# Fitting a minibinder to a Chitinophaga lipocalin-like protein

The target, a lipocalin-like domain-containing protein from Chitinophaga: MKKLLFSAAVAALFFTACKKDDDNSNKGSFTVNGKTYVTNYGYESIDASEGNGWGDIAFFSDNLTTLNSETYTGTVHYVDLGIDTLIDGATYTYLSSGDASYDKTKNFYYAEVEANMKLVNGSWVSSADEVELYSPNSGTVTVKKSGSDYTVSYNLKYDDNVTVTGSYSGTLSKE

The starting 77-residue minibinder: MAEEKIKKLLEIVDKAKKEAPDLPLSGDVRKEMQKIMKELSVADVKEFYIKLMKKHPNFNPNSFGLELRLGKLKAEK

The two are predicted to dock like this:
């Protein structure tokens, strides 16, 4: 029943808020379709020396630097935000990169959300609970800095009234 | 079969970069490419990654979430 999924969303938000002591090790999560997914590993590729001038940050459920892609069996969740600056105190709004008003200090151009992406020995297997969201209709990304730590919050709206909310607080490893 | 999928992936990028060379790939293009990459082994995605970076050295491979990152990681080992 669709309504049962929304009940899980409320429980997940309450669970996150009520586990302060257990959450000392949790750096981030996102909620979509009433379910919350932990994303404790943050990455950035904003230095454009190897790109076409468009960067991103990403929050993963798994440590990509230690993952053996050829043998990995497990489930991955992640958010990937197309963003080119991380200004302390900024709130970025979604705009298509082709929009004439696009401003790298005020906008982000992309937000992919994936949950329950399963691999068996390095090969994708489909599952009924996969979430794959690529192009939001609107959203905000808010950035705070404290020393080498970032706090990033995001609120994203996709087709069919699907909303994703999440955060990450910690370092961002250079990719 | 994998060769045809890699060829299709390269053609998608070639077309997108011809149409808008200064812009990142759109979300619709990324969605289509990720569907194809999920049908490939990590070794085949690695082959795609190598060919992609030869044709488009300024492309940011990390902007494709997990799929292209797996191919990049295998190529770097």
């Amino acid at each position: 029943m669709k309504k049962l999924l929304f009940s899980a969303a409320v429980a997940a938000l309450f669970f996150t808020a009520c586990k302060k002591d257990d959450d000392n090790s949790n750096k981030g999560s996102f909620t979509v379709n009433g379910k919350t997914y932990v994303t404790n590993y943050g990455y950035e590729s904003i230095d454009a020396s190897e790109g076409n001038g468009w960067g991103d940050i990403a929050f993963f459920s798994d440590n990509l630097t230690t993952l053996n892609s050829e043998t990995y069996t497990g489930t991955v969740h992640y958010v990937d935000l197309g963003i080119d600056t991380l200004i302390d105190g900024a709130t970025y709004t979604y705009l298509s990169s082709g929009d004439a008003s696009y401003d790298k200090t005020k906008n982000f151009y992309y937000a992919e959300v994936e949950a329950n992406m399963k691999l068996v020995n390095g090969s994708w297997v489909s599952s009924a609970d996969e979430v794959e969201l690529y192009s939001p209709n609107s959203g905000t990304v808010t950035v705070k800095k404290s020393g080498s730590d970032y706090t990033v919050s995001y609120n994203l709206k996709y087709d069919d009234n699907v909303t994703v909310t999440g955060s990450y607080s910690g370092t961002l490893s250079k990719e | 079969m994998a060769e045809e999928k890699i060829k299709k992936l390269l053609e998608i990028v070639d077309k997108a970069k011809k149409e808008a060379p200064d812009l990142p790939l759109s979300g619709d293009v990324r969605k289509e490419m990720q569907k194809i990459m999920k049908e490939l082994s990590v070794a085949d995605v690695k082959e795609f990654y190598i060919k992609l970076m030869k044709k488009h050295p300024n492309f940011n491979p990390n902007s494709f979430g997990l799929e292209l990152r797996l191919g990049k990681l295998k190529a770097e080992k």

The site was a stretch of the target's sheet and the loops around it. Binder helix 4 lay against the target's Phe60, Tyr78 and Trp124, with acidic residues on either side: Asp56, Asp80 and Glu175 in one patch, Glu112, Glu114 and Glu132 in another. Helices 2 and 3 and the binder's loops reached the edges.

All structures and effects here came from computer predictions, with nothing measured. Each step was compared with the parent, the best design up to that point.

## Helix 2 and the target's Ser69 loop

Step 1, Q34N, ranked better and became the parent. In binder helix 2, Gln34 had hydrogen-bonded to the target's Glu112 and rested against Tyr134; the shorter Asn kept only the Tyr134 contact. Elsewhere, binder Lys46 gained a salt bridge to target Glu70, and binder Arg69 a hydrogen bond to target Tyr78. The benefit may therefore have come from a small resettling of the interface.

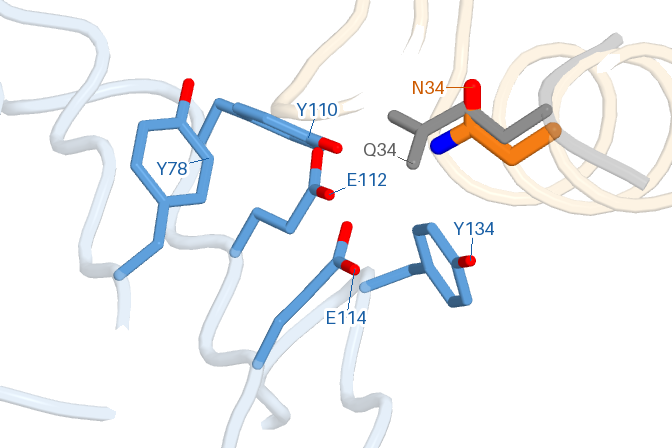
Q34N near target Glu112 and Tyr134, with the old side chain gray, the new one orange and target residues blue. Only one of the repeated predictions is pictured each time, with dashes for its possible hydrogen bonds; only those that persist from model to model count as bonds in the text.

With K74E in step 2, the modelled interface improved, and the swap was kept. Lys74, in binder helix 4, had simply leaned on target Glu70. Glu retained that contact and hydrogen-bonded to both the side chain and backbone of target Ser69. Those bonds apparently outweighed the cost of placing one acid beside another.

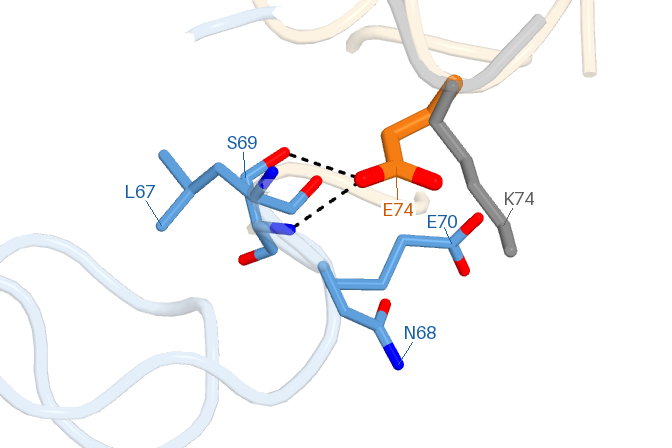
K74E beside target Leu67, Asn68, Ser69 and Glu70.

Step 3 combined P21S, S41Y and E74Y, and ranked far worse. Binder position 21 hardly met the target as either Pro or Ser, while Tyr41 settled against target Ser123. Tyr74 hydrogen-bonded to the backbone of target Leu67 and Ser69 but lost the bond to the Ser69 side chain. Binder Val42 also came away from that loop. No single swap could be blamed.

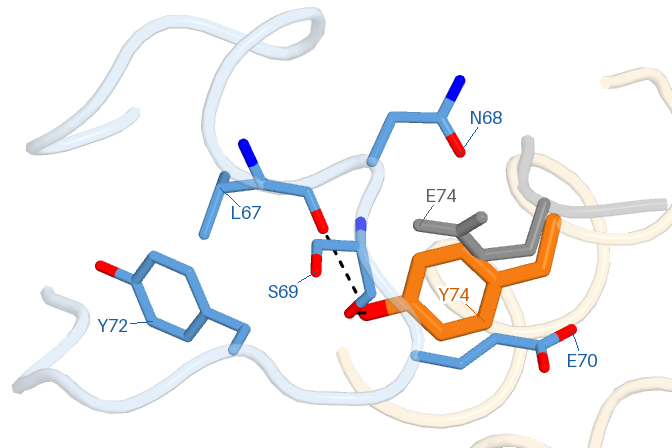
E74Y among target Leu67, Asn68, Ser69, Glu70 and Tyr72.

V42L, in step 4, was expected to reduce affinity. Val42, in binder helix 3, had sat against the target's Ser69, Glu70 and Gly122. Leu kept the backbone hydrogen bond to Gly122 and reached Leu119 and Trp124, but left Glu70, and binder Lys46 lost its salt bridge there. The longer side chain probably disturbed how the helix sat.

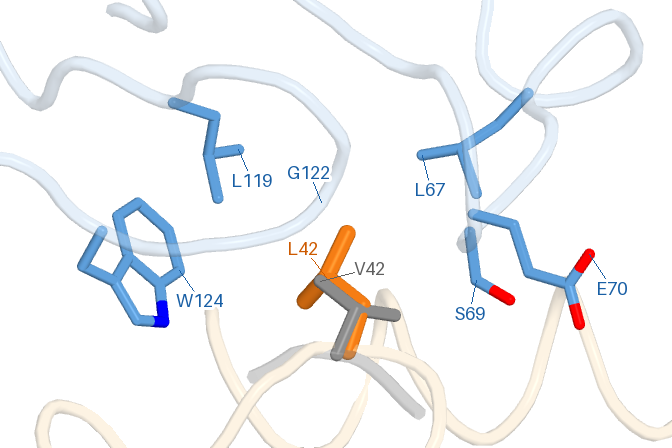
V42L with target Ser69, Glu70, Leu119, Gly122 and Trp124.

## The sheet and its surrounding loops

Step 5, L66V, left the ranking about where it was, so Leu stayed. In binder helix 4, Val still met the target's Phe60, Tyr78 and Trp124, though it lost Leu's contact with Glu114 and backbone bond to Glu112. Binder Asn34 and Gly65 bonded to Glu112 instead. Either aliphatic side chain seemed able to cover this aromatic patch.

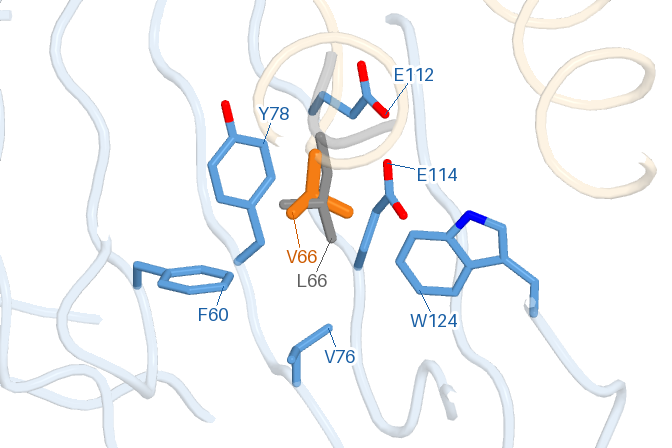
L66V against target Phe60, Tyr78, Glu112, Glu114 and Trp124.

Together, L23Q, V42S and E74V gave a poorer predicted binder in step 6. Gln23, in a binder loop, added hydrogen bonds to target Ser97 and Gly98. Ser42 added one to the backbone of target Gly122 but lost touch with Glu70, and Val74 could not reproduce Glu's bonds to target Ser69. A looser hold on that loop was a plausible cause, though the swaps were not separated.

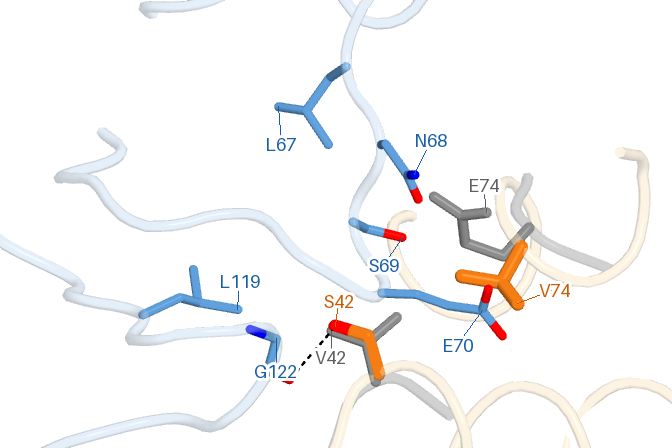
V42S and E74V near target Asn68, Ser69, Glu70 and Gly122.

S63G made no appreciable difference in step 7 and was not kept. This binder loop residue only grazed the target around Asp56, Asp80 and Tyr109, before and after, suggesting that its hydroxyl contributed little.

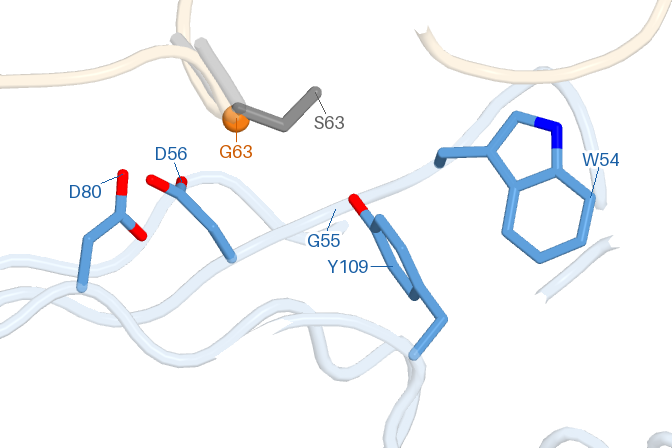
S63G near target Trp54, Asp56, Asp80 and Tyr109.

In step 8, G27A ranked level with the parent, which stayed. The added methyl in binder helix 2 made contact with target Tyr110 and Ser135, where Gly had only skimmed the surface. Meanwhile, binder Leu66 lost its backbone bond to target Glu112, perhaps offsetting any gain.

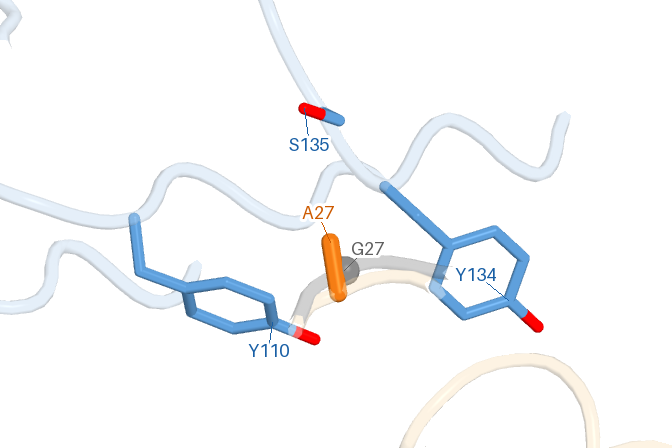
G27A beside target Tyr110, Tyr134 and Ser135.

Step 9, R69K, left predicted affinity essentially unchanged, and Arg was retained. From binder helix 4, Arg69 had formed salt bridges with the target's Asp56, Asp80 and Glu175 and a hydrogen bond with Tyr78. Lys gave up Glu175 and the hydrogen bond but still paired with the aspartates. A positive charge reaching them appeared to be sufficient.

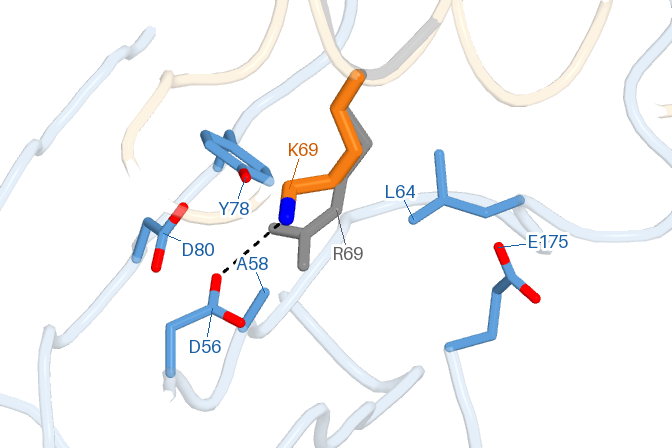
R69K facing target Asp56, Tyr78, Asp80 and Glu175.

The modelled interface deteriorated with V42W in step 10. Trp lay against target Asn68 and Ser69, abandoning Val's contacts with Glu70 and Gly122, including the backbone hydrogen bond. As with Leu, the salt bridge from binder Lys46 to target Glu70 disappeared, again suggesting that extra bulk here unseated helix 3.

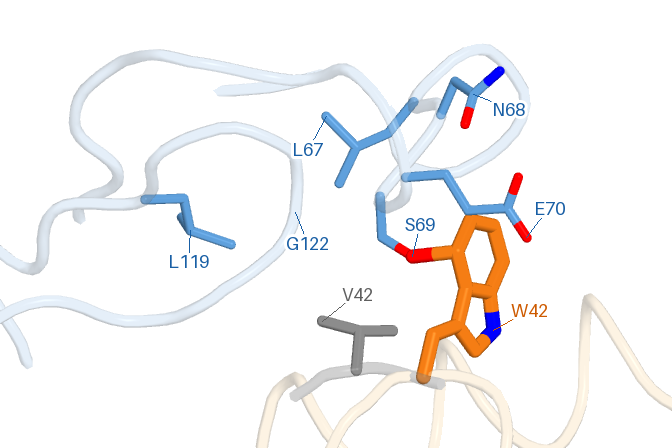
V42W among target Asn68, Ser69, Glu70 and Gly122.

R69Y, step 11, was predicted to destabilize the complex. Tyr rested against the target's Phe60 and Glu175 but made none of Arg's salt bridges. Since Lys had been tolerated, the likely problem was leaving target Asp56 and Asp80 without their positive partner.

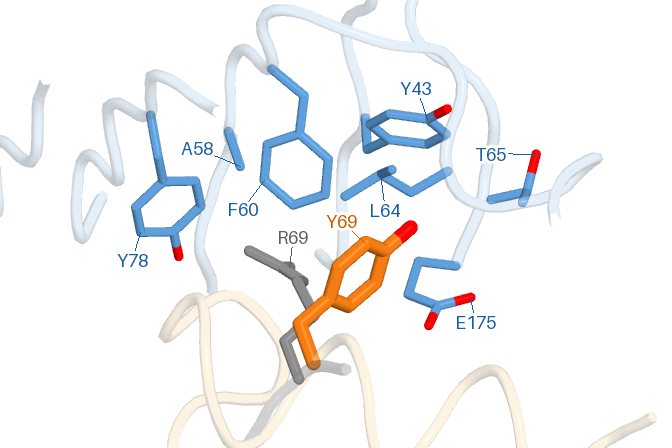
R69Y near target Phe60, Tyr78 and Glu175.

Step 12 introduced N62D with no real change in rank, and Asn remained. In this binder loop, Asp preserved the hydrogen bond and contact with target Ser45. It also brought a negative charge near target Glu175, evidently at little net cost.

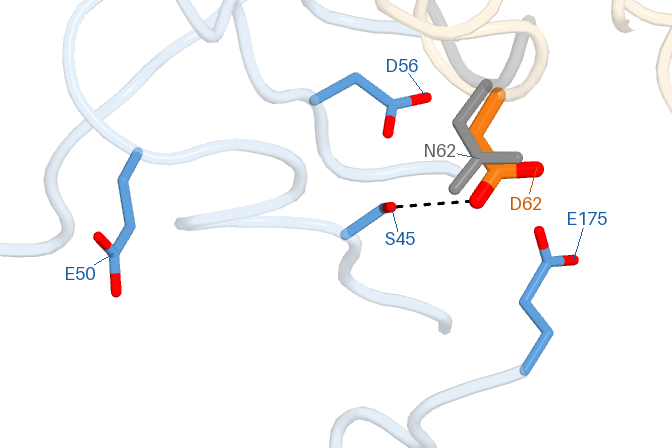
N62D with target Ser45, Glu50, Asp56 and Glu175.

A43I made a poorer predicted binder in step 13. Ala43, in binder helix 3, had only brushed target Glu70, whereas Ile pressed against it. A large hydrophobic group may be an unsuitable neighbor for a carboxylate, but the contacts gave no clear explanation.

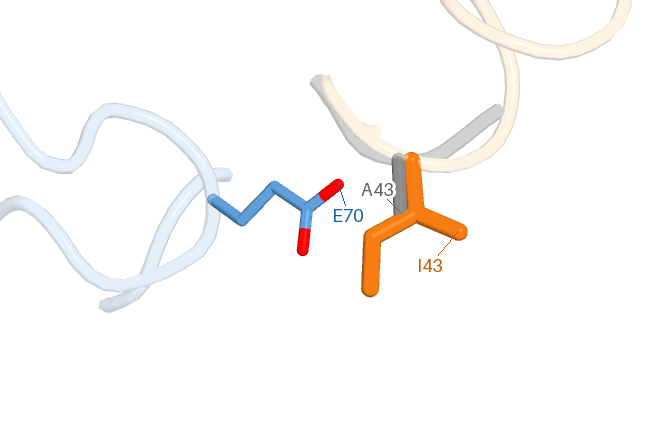
A43I next to target Glu70.

## The acidic patches and the binder's last long loop

Step 14 brought F64V, E67R and E74S, a combination expected to enhance affinity, and all were carried forward. Glu67, in binder helix 4, had faced the target's equally negative Glu112, Glu114 and Glu132. Arg formed salt bridges with Glu114 and Glu132, hydrogen-bonded to Tyr134 and stayed against Trp124.

Binder Ser74 traded the bonds to target Ser69 for one to Glu70, removing another close pairing of acids. Position 64, in the loop before helix 4, made little contact as Phe or Val. Better charge matching was a reasonable explanation, but this step alone could not divide the credit.

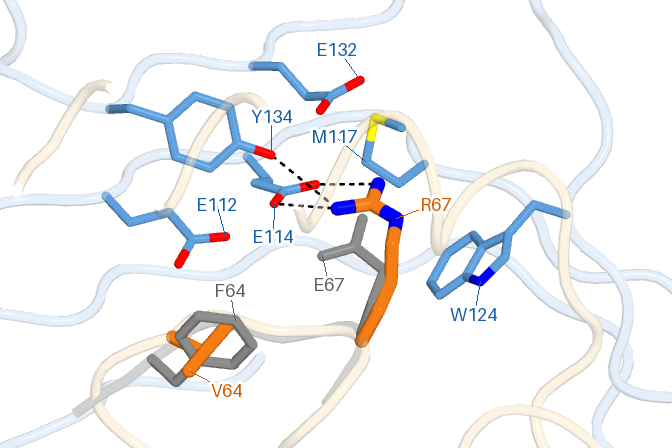
E67R and F64V near target Glu112, Glu114, Trp124, Glu132 and Tyr134.

Reversing one of those swaps with V64F ranked worse in step 15. Where Val had scarcely reached the target, Phe now lay across its Tyr43, Ser45, Asp56, Phe60 and nearby residues. The binder moved to a different placement, and its Val42 lost the contact with target Ser69 and the backbone bond to Gly122. Val64 thus mattered alongside Arg67 and Ser74, perhaps because it let the rest of the binder stay seated.

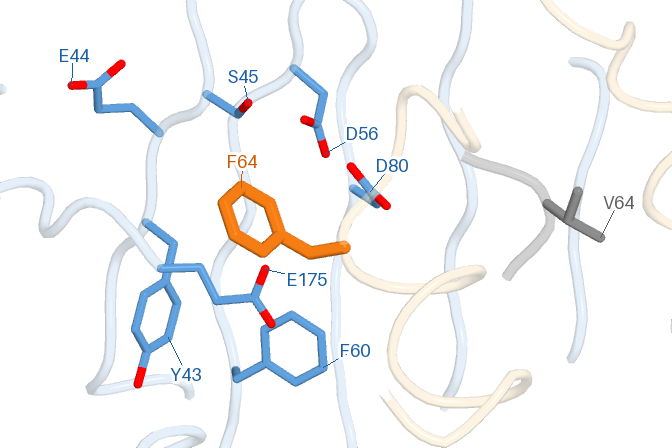
V64F, with the old binder overlaid on the new pose, near target Tyr43, Ser45, Asp56, Phe60 and Glu175.

In step 16, D22S, N58S and N60D made the modelled interface deteriorate sharply. Binder Ser22 kept the backbone bond to target Trp54. Ser58, however, lost Asn's backbone bond to target Gly51, and Asp60 lost both the Gly51 contact and the bond to the Trp54 backbone. Binder Leu66 also let go of target Glu112 and Glu114. Weaker anchoring of the binder loop probably contributed, though no swap was isolated.

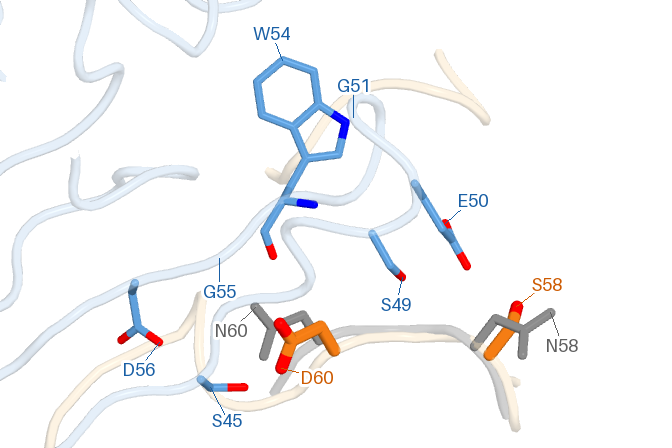
N60D and N58S beside target Glu50, Gly51, Trp54 and Asp56.

P57A, F59I and L66V produced a much poorer predicted binder in step 17. Binder Pro57 and Phe59 had only grazed the target around Glu50, and their replacements made no lasting contact. Neither did Val66, although Leu had been lodged among target Phe60, Val76, Tyr78 and Trp124. Because L66V alone had been tolerated in an earlier parent, Pro57 and Phe59 may have helped shape the loop that positioned helix 4.

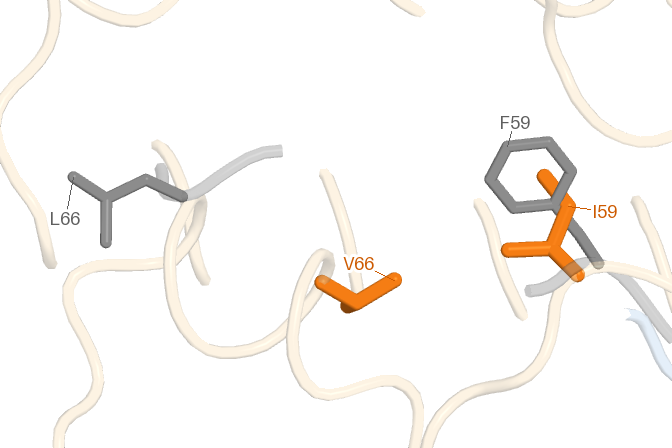
L66V and F59I, with the old binder overlaid on the new pose and no target residue near enough to draw.

K46F, in step 18, was predicted to destabilize the complex severely. Lys46, in binder helix 3, had formed a salt bridge with target Glu70, while Phe found no consistent partner. Helix 4 loosened too: binder Leu70 left target Ser69, and binder Lys72 and Leu73 left target Glu175. The salt bridge may have helped hold the wider interface in register.

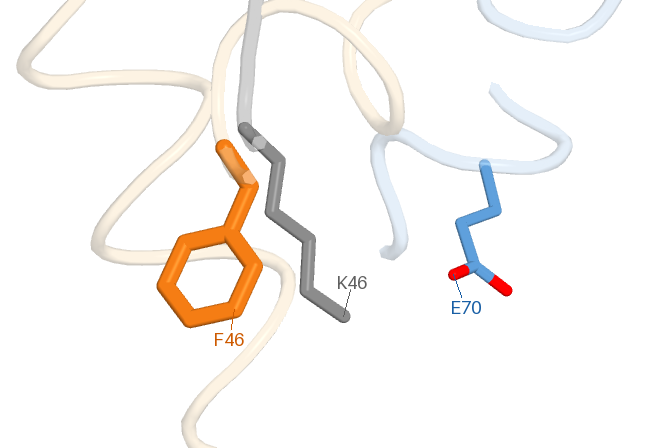
K46F near target Glu70.

## What this target wants

The best design came from step 14. It carried Q34N, F64V, E67R and K74S, and ranked far better than the start.

Its sequence: MAEEKIKKLLEIVDKAKKEAPDLPLSGDVRKEMNKIMKELSVADVKEFYIKLMKKHPNFNPNSVGLRLRLGKLSAEK

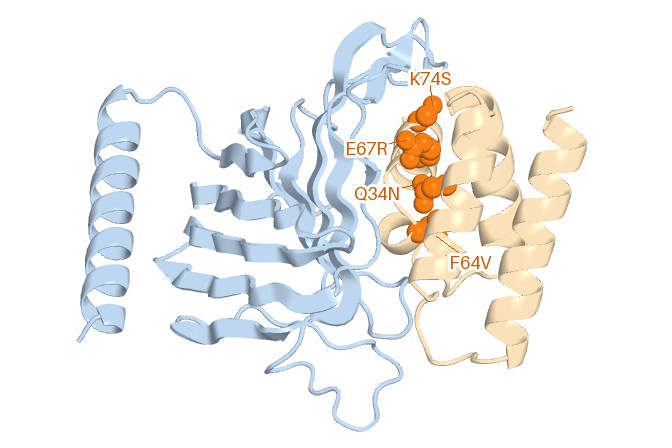
The final complex, with the target pale blue, the binder pale orange and side chains that differ from the start as orange spheres.

The predictions favored a hydrophobic center surrounded by positive charges. In the center, binder Leu66 and Leu70 covered target Phe60 and Trp124. Around it, they favored Arg or Lys at binder position 69 for target Asp56 and Asp80, and Lys46 for target Glu70. Binder Arg67 suited target Glu114 and Glu132, although its benefit was seen only in combination.

At the edges, the preferred binder residues were compact: Asn34, Val42, Ala43 and Val64. Position 74 fared best with a hydrogen-bonding Glu or, in the final combination, Ser. Binder Asn58 and Asn60 tied their loop to the backbone of target Gly51 and Trp54, and the designs that ranked best kept them along with Pro57 and Phe59.

The predictions argued against aromatics in place of the binder's charges at 46 and 69, and against extra bulk at 42, 43 or 64. Bigger side chains often found new contacts, but the favored ones kept the existing salt bridges and backbone bonds in place.